Researcher: The target is UPF0250 protein E2O56_02265 from Pseudomonadota: MSKQESVFEFPCEFPIKVVGKAAPSFQTTIMDIVRRHVPDLTEDSVRSTGSKKGKFVSLTITIVATGREQLDSIYRDLSSCDSVLMAL

The starting antibody Fv is: VH: QVQLEQSGAEVKKPGSSVKVSCKASGPSALRDWISWVRQAPGQGLEWMGRILPIIDKTNYAQKFQGRVTFTADKSTATSYMELRSLKSEDTAVYYCARDGFPDFDGDGEVWGLGTTVTVSS VL: DIVMTQSPLSLPVIPGEPASISCRSSQSLVTSDGFNILDWYLQKPGQSPQLLIYLASDRVSGVPDRFSGSGSGTDFTLTISRVEAEDVGVYYCLQSLPKSDPTFGGGTKLEIK

Modeller: All the structures and binding effects discussed here are computed predictions, not laboratory measurements.

Researcher: Numbering each chain sequentially, with H: and L: for the antibody's heavy and light chains and no prefix for the target, what does H:F101K/H:F104H do?

Modeller: It is predicted to destabilize the complex, so the starting design remains the parent. In CDR-H3, H:F101 rests against V19, F56, L85 and M86, while H:F104 covers a neighbouring strand surface including V19, G50, F56 and S58. The lysine only grazes M86, the histidine only grazes S51, and H:D103 loses its hydrogen bonds to S51 and K52. Lost hydrophobic packing probably outweighs new polar contacts with A87 and D82, though neither change can be blamed alone.

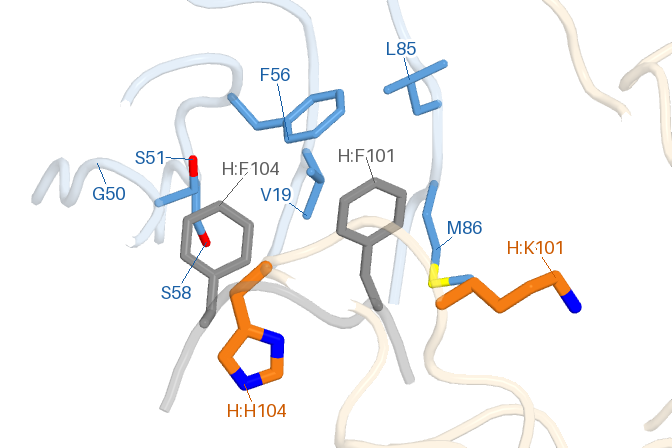
H:F101K/H:F104H near V19, S51, F56 and M86, with old side chains in gray, new ones in orange and target residues in blue. Here and below, any dashes link polar atoms that lie close in one sampled model; some don't hold up in repeat predictions, and the text doesn't count them.

Researcher: What about L:D33S, in CDR-L1?

Modeller: Predicted stability stays about the same, and the parent is kept. The aspartate only brushes the loop residues D82 and S83, as does the serine, which also skims K21. Removing a negative charge near D82 might be expected to help, but no clear benefit appears.

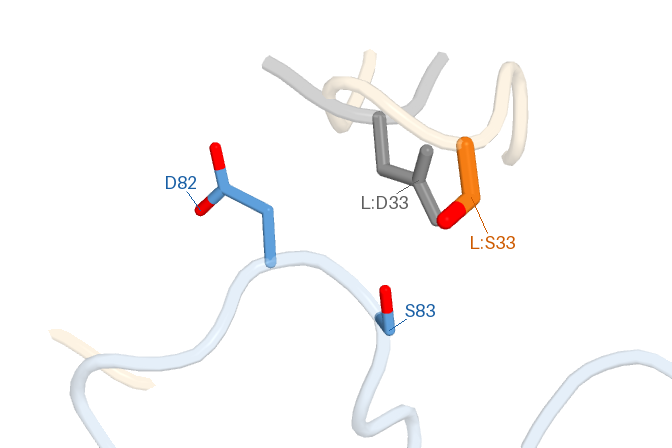
L:D33S beside target residues D82 and S83.

Researcher: And L:D33N?

Modeller: It is predicted to neither stabilize nor destabilize the complex, so it is not kept. Unlike aspartate, asparagine can donate a hydrogen bond, and it makes one to the D82 backbone. The H:D56 backbone also bonds to R68, without an overall gain.

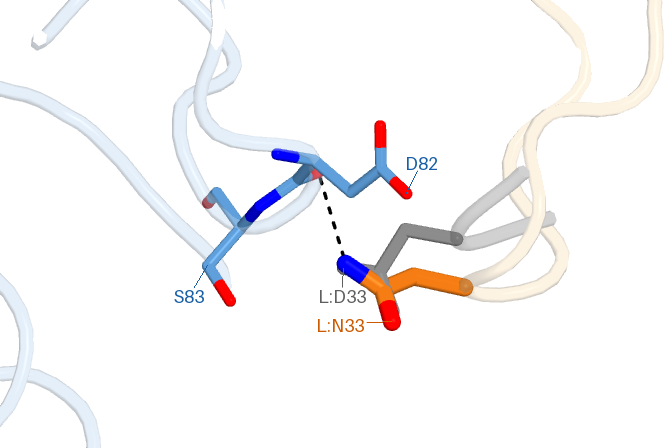
L:D33N with the target's D82 and S83.

Researcher: How does an aromatic ring fare there, in L:D33Y?

Modeller: The mutant is level with the parent in predicted stability and is set aside. Tyrosine lies against D82 and S83, which aspartate hardly reaches. Covering such polar loop residues may offer little hydrophobic reward.

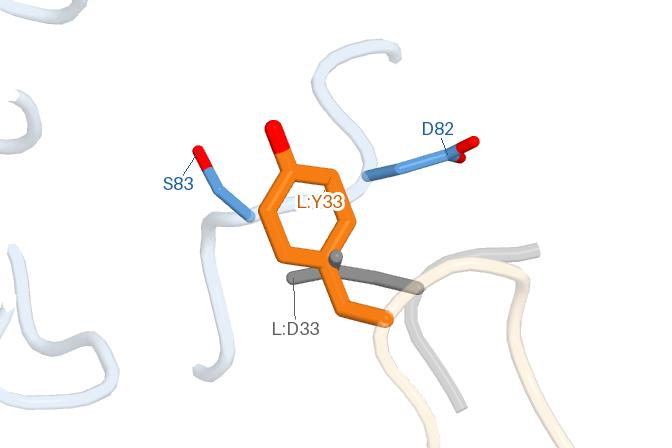
L:D33Y next to D82 and S83 of the target.

Researcher: What happens one position earlier, with L:S32K?

Modeller: No real shift in stability is predicted, so serine stays. Its hydrogen bond to D82 gives way to a salt bridge and side-chain contact with the same residue. Charged groups are costly to take out of water, which may make this an even trade.

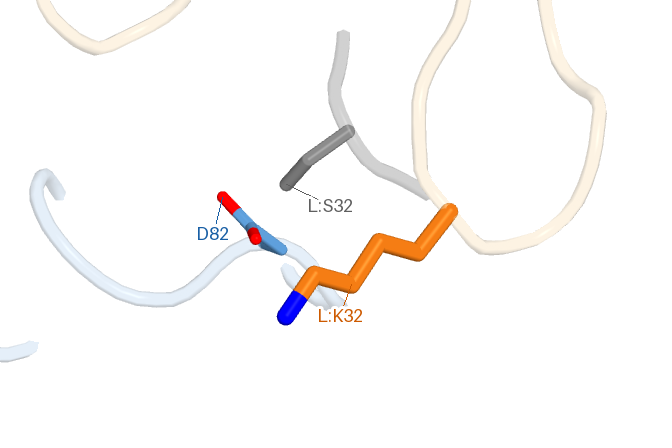
L:S32K and target residue D82.

Researcher: What does L:D33H give?

Modeller: The complex is predicted to be about as stable as before, and the parent stands. In place of aspartate's glancing contact, histidine sits against D82 and S83, hydrogen bonding to the D82 backbone and to S83. A richer set of contacts need not make a better design.

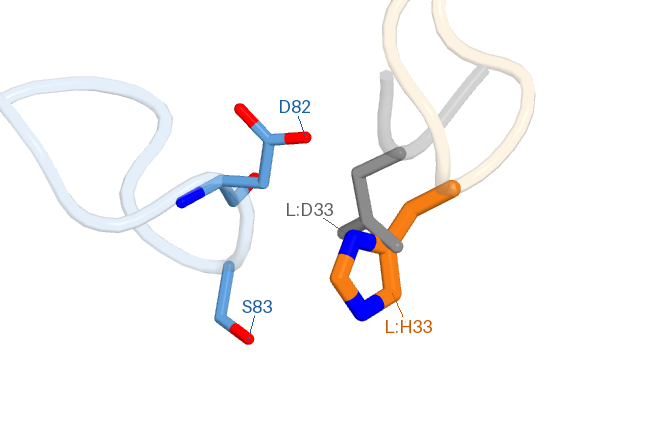
L:D33H alongside the target's D82 and S83.

Researcher: How about H:F101K/L:Y54D?

Modeller: This pair is predicted to destabilize the complex severely and is dropped. In the parent, both H:F101 and the framework residue L:Y54 lean on F56, with H:F101 also reaching V19, L85 and M86. The mutant cannot be placed reliably on the target, so its contacts are unknown. Two charges probably suit this nonpolar patch poorly, but their separate costs are unresolved.

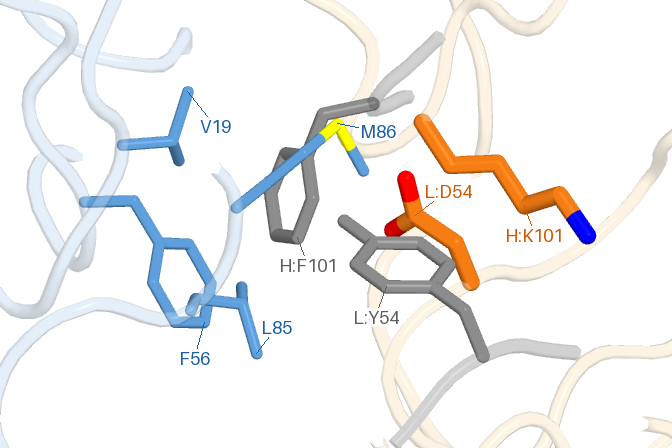
H:F101K/L:Y54D with target residues V19, F56, L85 and M86.

Researcher: In CDR-H2, what is the effect of H:I55M?

Modeller: It is predicted to be neutral for stability, so isoleucine remains. Isoleucine touches the helix residues R68 and L71. The longer methionine keeps L71, reaches F8, F10, C12 and F14, and bonds to R68 through its backbone. The cost of ordering a flexible side chain may offset the wider contact.

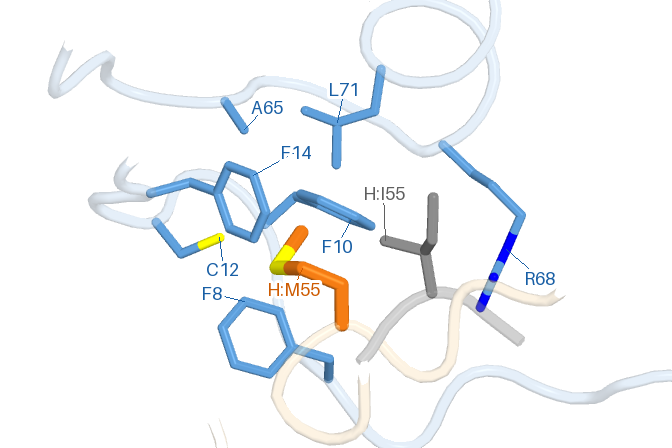
H:I55M among target residues F8, F10, C12, F14, R68 and L71.

Researcher: And H:L30S, in CDR-H1?

Modeller: Modelled stability hardly moves, and the parent is retained. Leucine rests on F8, whereas serine has no persistent target contact. That contact seems dispensable, perhaps because H:I54 also covers F8.

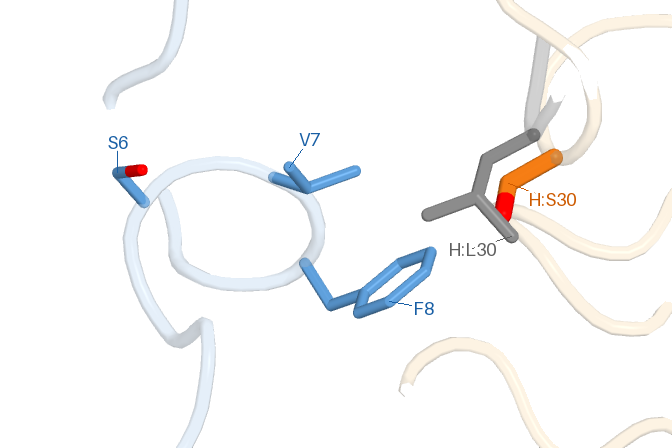
H:L30S near the target's S6, V7 and F8.

Researcher: Back in CDR-L1, what if the side chain goes altogether, in L:D33G?

Modeller: Predicted stability is essentially unchanged, so aspartate stays. Its faint contact with D82 and S83 shrinks to a faint contact with D82 alone. With glycine, serine, asparagine, histidine and tyrosine all matching the parent, the side chain here appears to matter little.

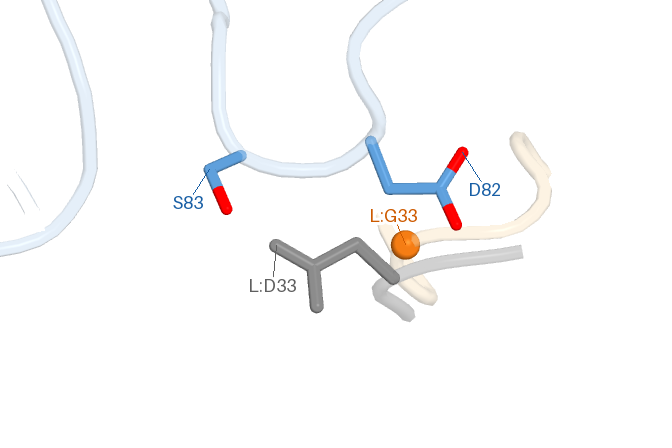
L:D33G by target residues D82 and S83.

Researcher: What does H:R31H do in CDR-H1?

Modeller: This change is predicted to stabilize the complex, and the mutant becomes the parent. Arginine and histidine both lie against P15, so the local contact does not explain the gain. Elsewhere, H:W33 meets Y75 and the H:D56 backbone bonds to R68. A compact, mostly neutral ring may seat the heavy chain better, but both added contacts also appear with H:I55M, to no advantage.

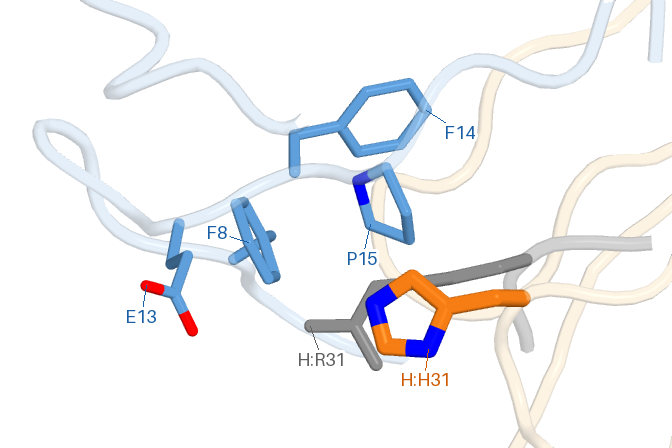
H:R31H with target residues F8, E13, F14 and P15.

Researcher: On that parent, what comes of L:T31N in CDR-L1?

Modeller: Stabilization is predicted, so the change is carried forward. Threonine scarcely reaches D82, while the longer asparagine hydrogen bonds to its backbone. The heavy chain adjusts too: H:W33 trades its Y75 contact for a bond to the A87 backbone, H:L52 moves from F14 to Y75, H:I55 gains Y75, and H:K57 loses its salt bridge to D72. The benefit may come from the new bond to D82, the rearrangement or both.

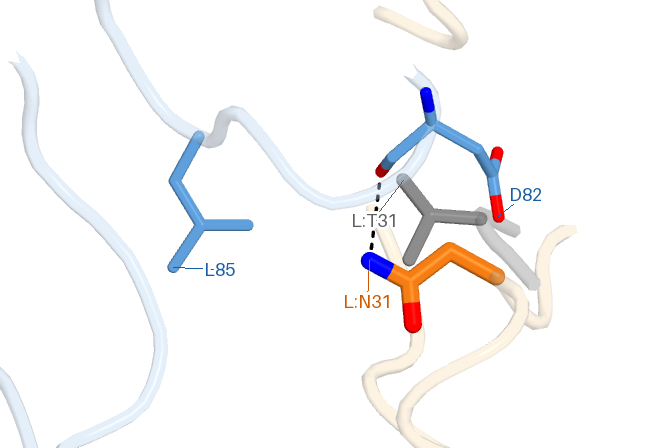
L:T31N near the target's D82 and L85.

Researcher: What if threonine returns alongside a CDR-H2 change, in H:K57L/L:N31T?

Modeller: The pair is predicted to leave stability about where it is, so the parent keeps H:K57 and L:N31. Lysine lies on Y75, and leucine covers both Y75 and D72 on that helix. Threonine touches D82 without the backbone bond, and H:D103 loses its bonds to S51 and K52. Leucine may compensate for giving up asparagine, but it is not seen alone.

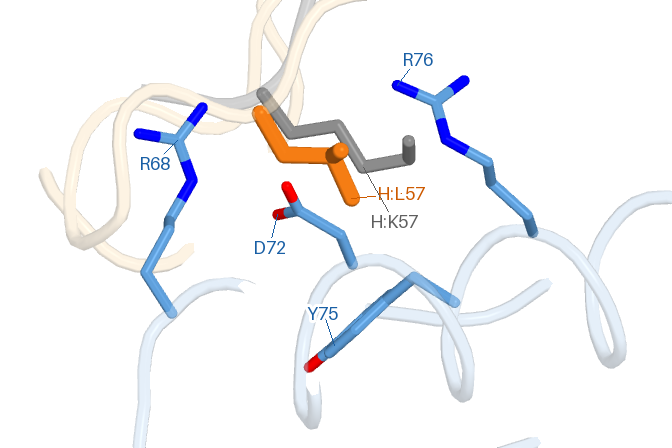
H:K57L beside target residues R68, D72, Y75 and R76.

Researcher: And the neighbouring change, H:D56Y?

Modeller: Neither stabilization nor destabilization is predicted, and it is left out. Aspartate bonds to R68 through its backbone, while tyrosine reaches Q4, resting against it and bonding to its backbone. That residue is near the target's N-terminus, which may be too mobile to offer much grip.

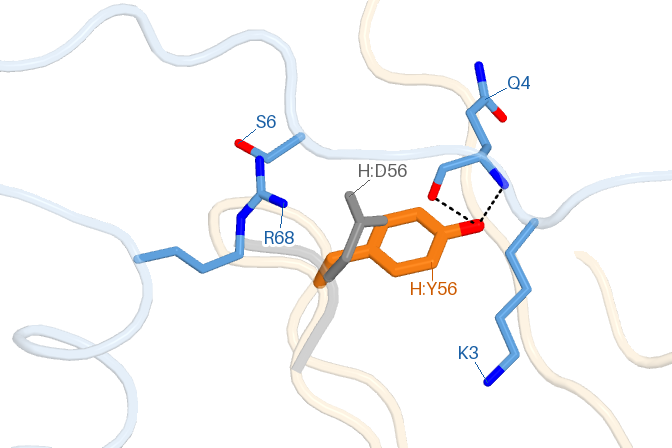
H:D56Y with the target's K3, Q4, S6 and R68.

Researcher: How does H:D107Q fare in CDR-H3?

Modeller: It roughly matches the parent in predicted stability and is not adopted. Aspartate forms a salt bridge with K17, whereas glutamine only skims K17, V19 and S58, and H:F101 loses touch with M86. The salt bridge therefore seems to contribute little overall.

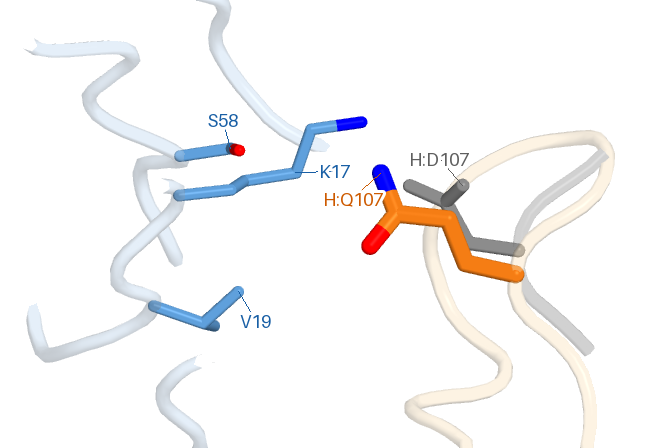
H:D107Q near target residues K17, V19 and S58.

Researcher: What about H:D32L/L:F35W, in CDR-H1 and CDR-L1?

Modeller: The modelled complex is about equally stable, so the parent continues. Leucine, like aspartate, hardly reaches L88. Tryptophan keeps phenylalanine's contacts with K21, F56 and L85 and adds K55, while a hydrogen bond to S83 passes from L:D33 to L:S32. There seems to be room for the larger ring, with no evident reward in this pairing.

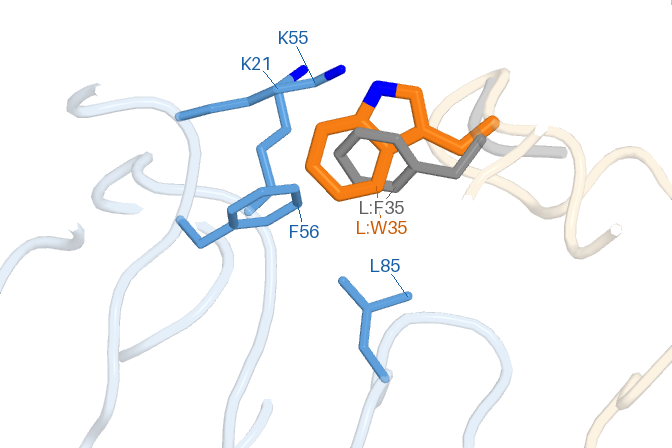
L:F35W among the target's K21, K55, F56 and L85.

Researcher: And H:D32Y/H:D103E, in CDR-H1 and CDR-H3?

Modeller: Together they are predicted to stabilize the complex, and both enter the parent. Tyrosine settles against L88, which aspartate only brushes, while H:W33 lets go of that residue. Glutamate keeps the contact of H:D103 with F56 but gives up its bonds to S51 and K52, and H:D105 loses its salt bridge to K52. Since leucine falls short of L88, tyrosine's reach is a plausible source of the gain, but neither change can be credited alone.

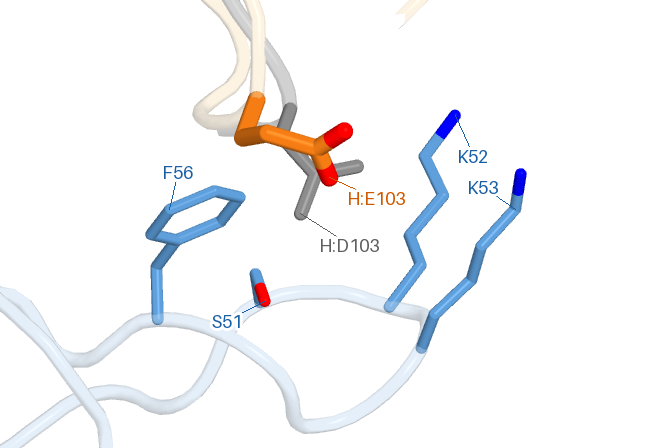
H:D103E with target residues S51, K52, K53 and F56.

Researcher: Which design is best overall?

Modeller: The one carrying H:R31H/H:D32Y/H:D103E/L:T31N. These changes are predicted to stabilize the complex greatly relative to the start, and the interface is modelled with confidence. Its sequence is: VH: QVQLEQSGAEVKKPGSSVKVSCKASGPSALHYWISWVRQAPGQGLEWMGRILPIIDKTNYAQKFQGRVTFTADKSTATSYMELRSLKSEDTAVYYCARDGFPEFDGDGEVWGLGTTVTVSS VL: DIVMTQSPLSLPVIPGEPASISCRSSQSLVNSDGFNILDWYLQKPGQSPQLLIYLASDRVSGVPDRFSGSGSGTDFTLTISRVEAEDVGVYYCLQSLPKSDPTFGGGTKLEIK

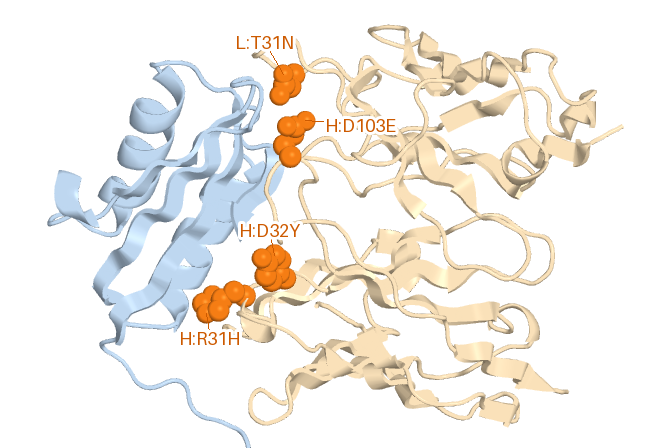
The whole final complex, with the target in pale blue, the binder in pale orange and side chains that differ from the start as orange spheres.

Researcher: What does this target want from a binder?

Modeller: The predictions favor aromatic cover for the nonpolar strand surface around V19, F56, L85 and M86, supplied by H:F101 and H:F104 with L:F35 and L:Y54 alongside. Aliphatic side chains at H:L52, H:I54 and H:I55 cover a second patch, formed by F8, F14, L71 and Y75. Around these, they favor histidine at H:31 against F14 and P15, asparagine at L:31 bonding to the D82 backbone, and the combination of tyrosine at H:32 on L88 with glutamate at H:103 on F56.

They argue against replacing the aromatic residues around F56 with charged or polar ones, as both pairs containing H:F101K do. Extra contacts from L:33 or H:56 bring no clear predicted benefit, and neither does a salt bridge from L:32, so an added contact at these positions is not reason enough to keep a change.